# Side-chain swaps in a nanobody designed against a PEGA domain-containing protein

The starting design was a 122-residue nanobody with no well-defined position on its target, a PEGA domain-containing protein from Brevundimonas. Nothing was measured at the bench: every structure and outcome here is a computed prediction.

Target sequence, possibly a single domain of the protein: MIVVYDQQGRIQYTVDDPYPPELEETYSALEAEQADFNYHDEPQADVIGCYVDMVGRVVTPRPEMDVAVTGATLSNLPAGATVAVDSVFVVEDAPLAVTLEAVDAGAYSVRVSKWPYLDFETTMELTP

Starting nanobody: QVQLAESGGGLVQAGGSLRLSCAASGRDSNIDEHGWFRQAPGKERDFVAGINVFLRIKYYADSVKGRFTITRDNYKNTLYLQMDSLKPEDTAVYYCKGGRLFSGGGEGYPVWGQGTLVTVSS

Structure prediction before any mutation:
């Protein structure tokens, strides 16, 4: 298959075998002209949950975050992560540890995102 | 067209307290997310504390939790940072940052204040 990806290694789409031989000429021209268009032939891969590691141009599984939750504190965050509470982004460019408080006590859905990691999701009980 | 003005910085002894203020003014001065950042000499700018007005969520860097308290007066459109138990490592220029939560509404976001210097002596 062919994998098509951007400058950050985000896989945009794939082209399954068999494909027209002239497609590689078209893609080679696009890659030469567009910095955000990259491709290569991938013999056999499950590319769902993968990215391209741009150092070696290798299809690589997206890593899991090792986020620790202690009370209302998220720690061991990837540098520059985004933390969202109830699907609203509340912390961009997060430090390595963040403590949350809520004026309205209750359970909140929390998601941590940082490319190329898979999202980390949890429910946190927050208080004032 | 939002403008942010910080005040309340100064020189304080270790263990002391300061209260920073950040007044938002100008056209469309309603701010959904508000926060404080700080930059020590020769360091990157670091997150300190923030508040989301609509979710009513506050968030703090671990280094300041329990010592700093962020609050907002929605009537005055003013953000406060109460800084207690100050340490020399809290010495930095403190910046107010604000913006509106809005899908596709990142125009002019973020808005930064000019900064206010906090010096904590040992």

Numbering runs sequentially along each chain and follows no antibody scheme. All swaps were made in the binder.

## 1. G105Y

G105Y put a tyrosine into CDR3, replacing a glycine that had no assignable contacts. Modelled with the target, the variant seemed no different as a binder. It still found no definite place to sit, and the starting design was retained.

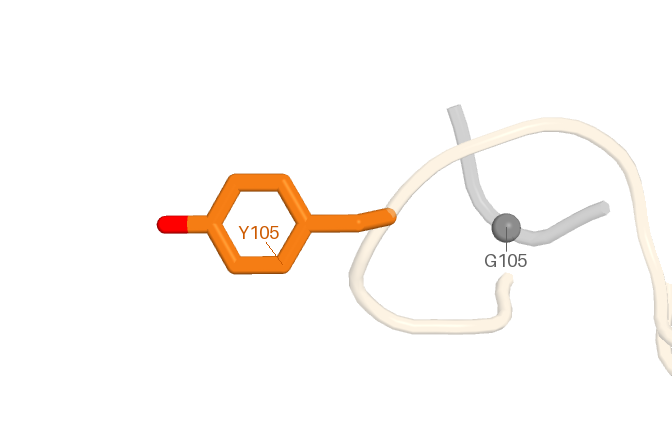
G105Y with the old binder laid onto the new pose, the old side chain gray and the new one orange; target residues, otherwise blue, are too distant to be drawn. In every panel, a dashed line is a polar contact in that particular model; the text follows the consensus of the predictions, so the two can differ.

## 2. G106F

G106F replaced the next CDR3 glycine, which likewise had no identifiable partner. The predicted grip was about as tight as that of the starting design. The placement remained uncertain, suggesting that an aromatic ring here was not enough to anchor the binder, and the swap was dropped.

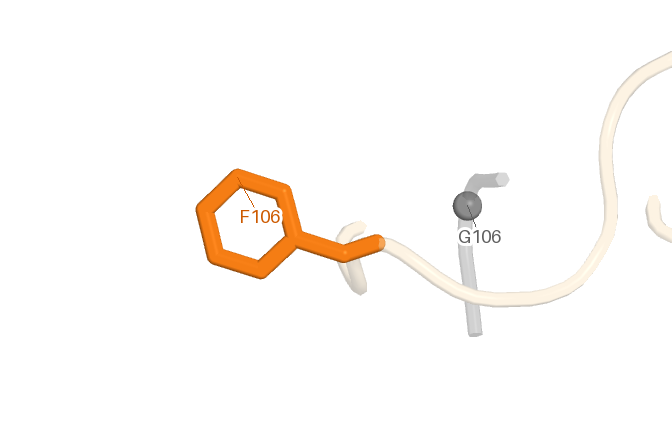
G106F, with no target residue near enough to be drawn.

## 3. L55I and G105Y

This variant combined L55I in CDR2 with G105Y in CDR3; neither old residue had contacts that could be trusted. Predicted affinity rose sharply, and the pair was carried forward as the best design so far.

The binder now settled into a defined position, with I55 against the target's strand residues V85 and V88, while Y105 made no consistent contact. Isoleucine branches closer to the backbone than leucine and may have fitted these valines better. Since G105Y alone had changed little, L55I was the likely driver, although it was never tried without the tyrosine.

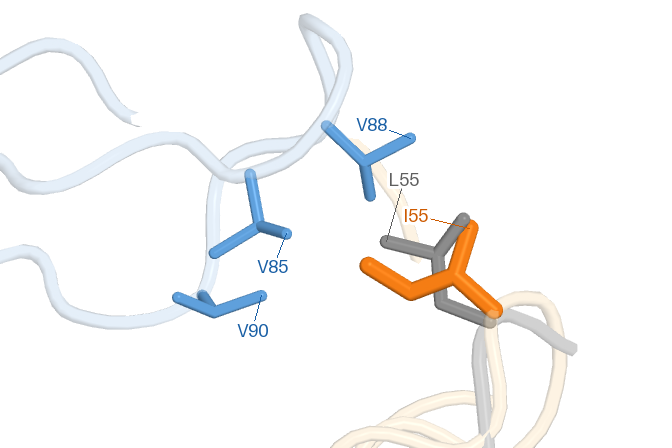
L55I with target residues V85, V88 and V90.

## 4. I57L

I57L moved the branch point of a CDR2 side chain that rested against the target's V85, A102 and Y108. The prediction had the variant binding far less tightly than the best design so far. The complex lost its defined arrangement altogether. The two residues match in size and are similarly hydrophobic, so this site probably selected for shape. I57 stayed.

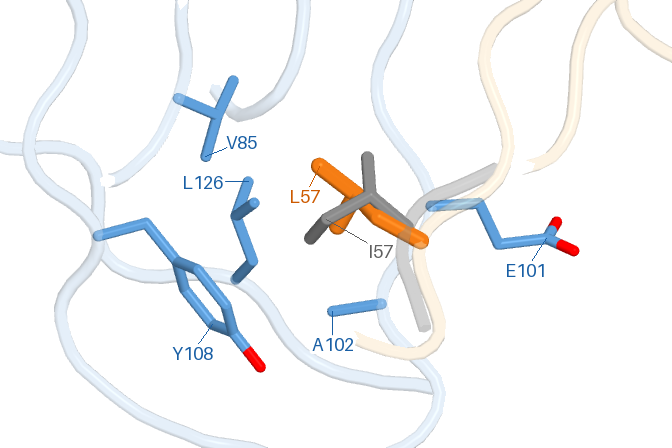
I57L with target residues V85, E101, A102, Y108 and L126.

## 5. K58L

K58L removed a positive charge from CDR2, at a residue whose backbone was hydrogen-bonded to that of the target's E101. In the modelled complex, the variant appeared a weaker binder, and it was set aside. The backbone bond survived, so the contacts did not explain the loss. Possibly lysine was better suited than a greasy leucine to lying near the acidic E101.

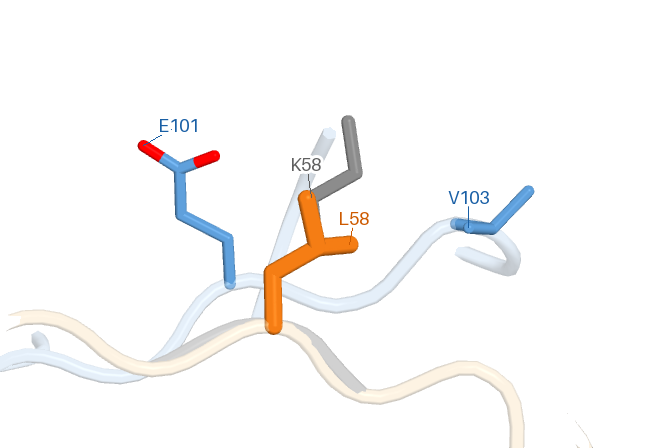
K58L with target residues E101 and V103.

## 6. Y59F

Y59F took the hydroxyl off a CDR2 tyrosine that hydrogen-bonded to the backbone of the target's V90 and lay against V90, V91 and V98. The variant was expected to hold on about as tightly as the best design so far. F59 kept its contact with V90 and V91 but gave up V98 and the hydrogen bond, which apparently had contributed little on balance. The swap was not adopted.

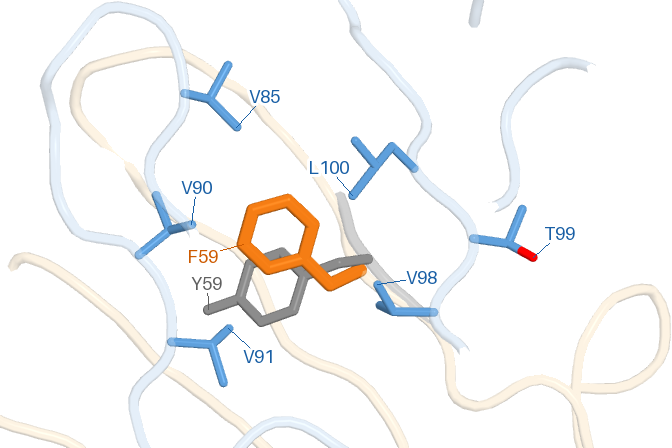
Y59F with target residues V85, V90, V91, V98, T99 and L100.

## 7. E33Q

E33Q neutralized a CDR1 glutamate that only grazed the target's V90. Computed affinity rose, and this became the best design so far.

Q33 lay against V90 and hydrogen-bonded to its backbone. An amide can donate to a backbone carbonyl, which a charged carboxylate cannot. The benefit may, however, have come simply from removing a charge that was costly to shield from water beside a hydrophobic strand.

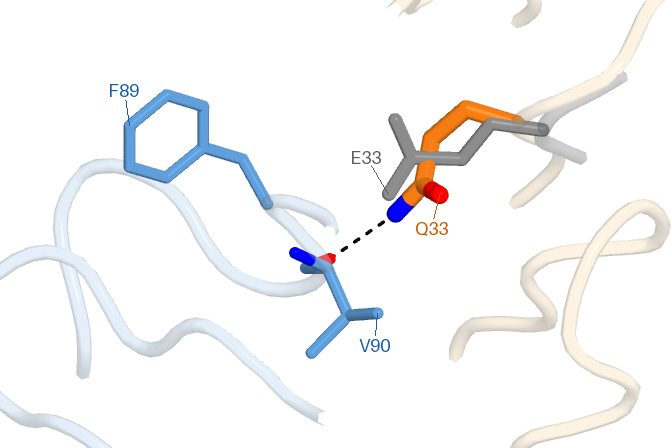
E33Q with target residues F89 and V90.

## 8. I57W

I57W introduced a large, flat ring system where isoleucine met the target's V85, A102 and Y108. This was predicted to leave the binder far more loosely bound. As with leucine, no reliable placement emerged. Both results pointed to a snug site that suited a compact, beta-branched side chain, and I57 was kept.

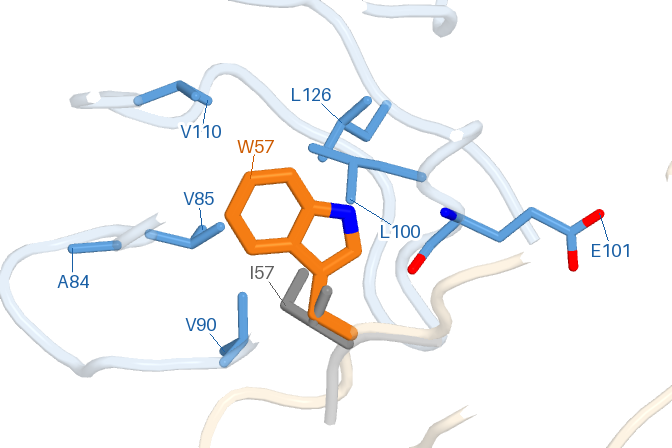
The I57W variant laid onto the earlier design's pose, with target residues A84, V85, V90, L100, E101, V110 and L126.

## 9. Y59M

Y59M put a flexible methionine in place of the tyrosine that touched the target's V90, V91 and V98 and bonded to the V90 backbone. As modelled, the variant looked a stronger binder, and it became the best design so far.

M59 kept V91 and V98 and reached the target's V83, F89 and L100. A slender chain could probably thread among these hydrophobic residues where a rigid ring could not. The surroundings shifted too, and may have shared in the gain. The binder's Q33 moved its packing from V90 to F89, its F47 met V91, and its N52 traded contact with V90 for a hydrogen bond to the V88 backbone. The binder's F54 came away from V88.

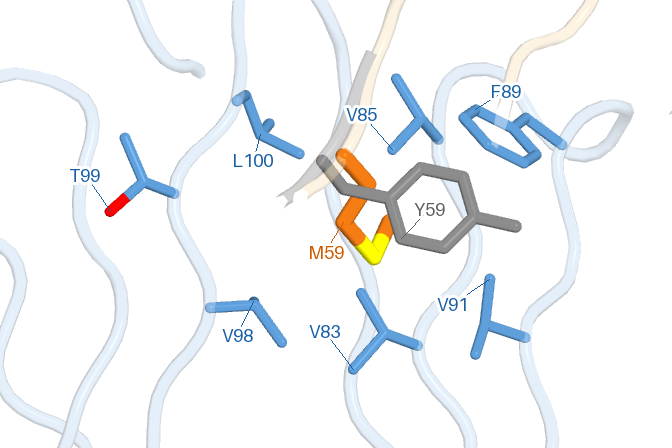
Y59M with target residues V83, V85, F89, V91, V98, T99 and L100.

## 10. L101Q

L101Q placed a polar side chain in CDR3, where the binder's leucine leaned on the target's V88. The predicted grip remained about the same. Q101 only brushed V88, and the binder's R56 no longer packed against the target's D104. The leucine's contact was presumably peripheral, and the design stayed as it was.

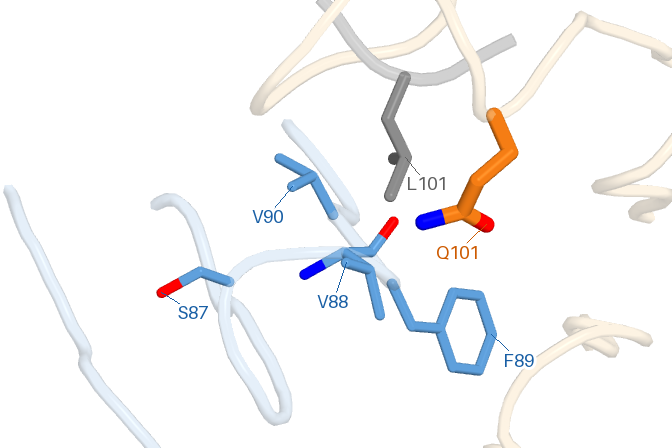
L101Q with target residues S87, V88, F89 and V90.

## 11. Q33L

Q33L replaced the glutamine that sat against the target's F89 and hydrogen-bonded to the V90 backbone. Predicted affinity stayed level with the best design so far, so Q33 remained.

L33 had no persistent partner, while the binder's E107 came up against the target's E92, bringing like charges together. That the hydrogen bond could go at no evident cost suggested that the earlier gain at position 33 owed more to losing the negative charge.

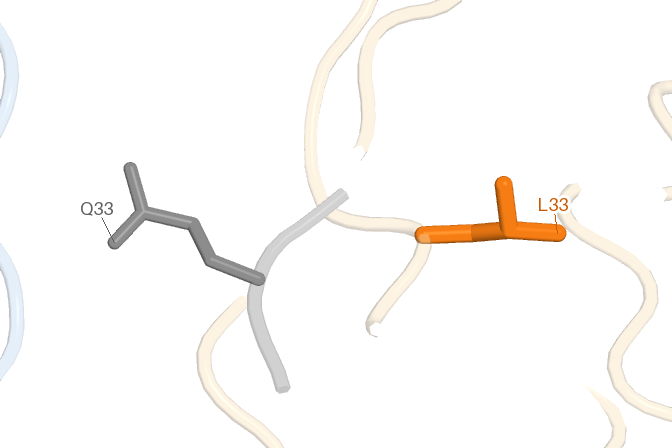
Q33L with the old binder laid onto the new pose and no target residue near enough to be drawn.

## 12. L101T

L101T exchanged the CDR3 leucine beside the target's V88 for a smaller threonine. By the prediction, the binder probably held on just as tightly. T101 still touched V88. Elsewhere, the binder's K58 gained a salt bridge to the target's E101, and its N52 lost the bond to the V88 backbone. These changes may have cancelled, or each may have been small. The swap was not kept.

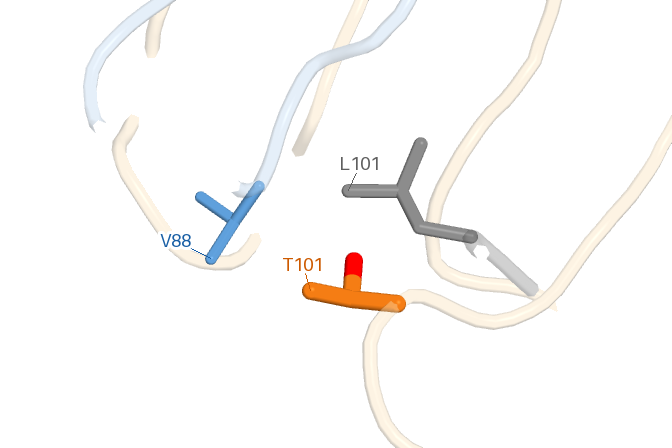
L101T with the old binder laid onto the new pose, alongside target residue V88.

## 13. N52S and M59F

N52S and M59F altered CDR2 together. N52 had bonded to the backbone of the target's V88 and touched F89, while M59 had nestled among V83, F89, V91, V98 and L100. The modelled variant seemed a far weaker binder than the best design so far and was discarded.

S52 scarcely reached V88 and V90, and F59 lay against V85, V90, V91 and L100. The binder's I55 picked up V90, but its Q33 lost both F89 and the V90 hydrogen bond, and its R56 stopped packing against D104. Losing the cluster around the target's F89 was a plausible cause, though the effects of the two swaps could not be separated.

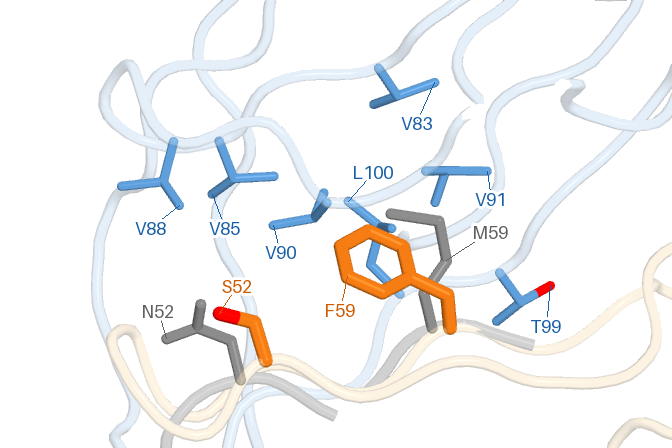
N52S and M59F with target residues V83, V85, V88, V90, V91, T99 and L100.

## 14. L101M

L101M substituted an unbranched hydrophobic chain for the binder's leucine on the target's V88. The variant was expected to grip about as firmly as the best design so far. M101 made only glancing contact with V88, so its extra reach apparently found nothing useful. Leucine was retained.

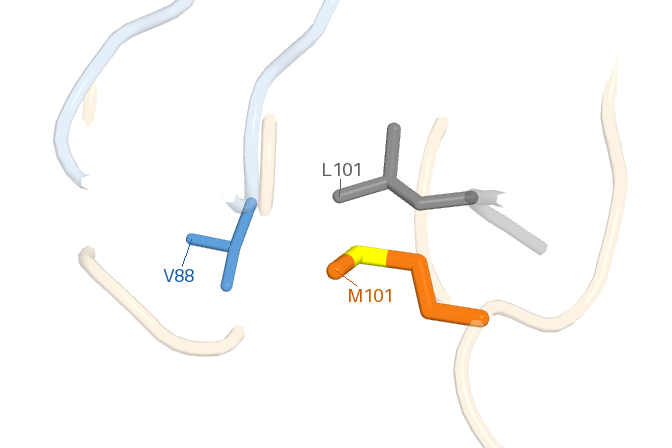
L101M with the old binder laid onto the new pose, alongside target residue V88.

## 15. L101F

L101F put an aromatic ring in place of the same leucine, next to the target's V88. Computed affinity held steady, and the swap was left out. F101 skimmed V88, and the salt bridge between the binder's K58 and the target's E101 appeared again without a clear benefit. This CDR3 position seemed largely indifferent to size and polarity.

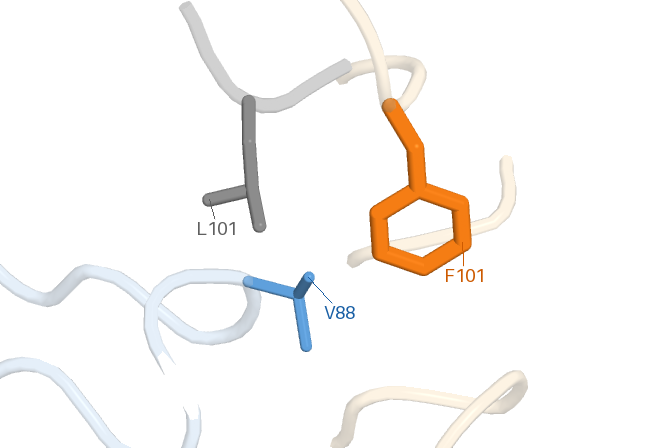
L101F with the old binder laid onto the new pose, alongside target residue V88.

## The final design and what the target wants

The best design overall was variant 9, carrying E33Q, L55I, Y59M and G105Y. It had a well-defined modelled interface and was predicted to bind far better than the start.

Final nanobody: QVQLAESGGGLVQAGGSLRLSCAASGRDSNIDQHGWFRQAPGKERDFVAGINVFIRIKMYADSVKGRFTITRDNYKNTLYLQMDSLKPEDTAVYYCKGGRLFSGYGEGYPVWGQGTLVTVSS

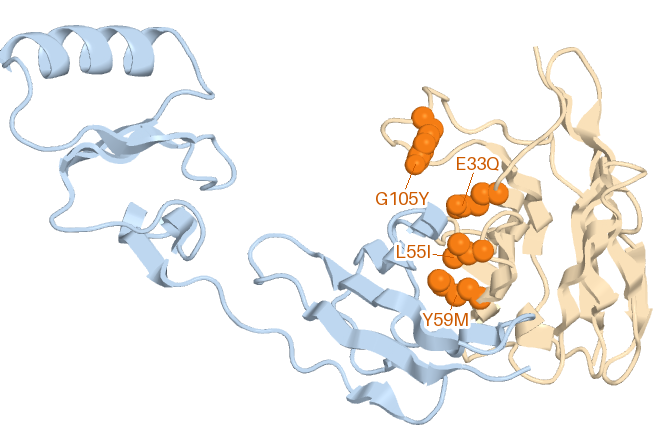
The whole final complex, with the target pale blue, the binder pale orange and the side chains that differ from the start as orange spheres.

CDR2 and the adjoining framework carried most of the interface. The binder's R56, K58, Y60 and D62 made backbone-to-backbone hydrogen bonds with the target's V103, E101, T99 and A97, respectively, much like an added strand. R56 also formed a salt bridge with the target's D104. Alongside, the binder's I55 covered the target's V85, D86 and V88, its I57 met F89, A102 and Y108, and its F47 lay on V91 and P95.

The predictions favored this backbone pairing supported by closely fitted hydrophobic side chains: isoleucine at binder positions 55 and 57, and flexible methionine at 59. They also favored an uncharged residue at 33 and lysine over leucine at 58, with asparagine the cautious choice at 52. They argued against leucine or tryptophan at 57, glutamate at 33, and serine at 52 combined with phenylalanine at 59. In CDR3, none of the swaps tried on its own made an appreciable difference to predicted binding.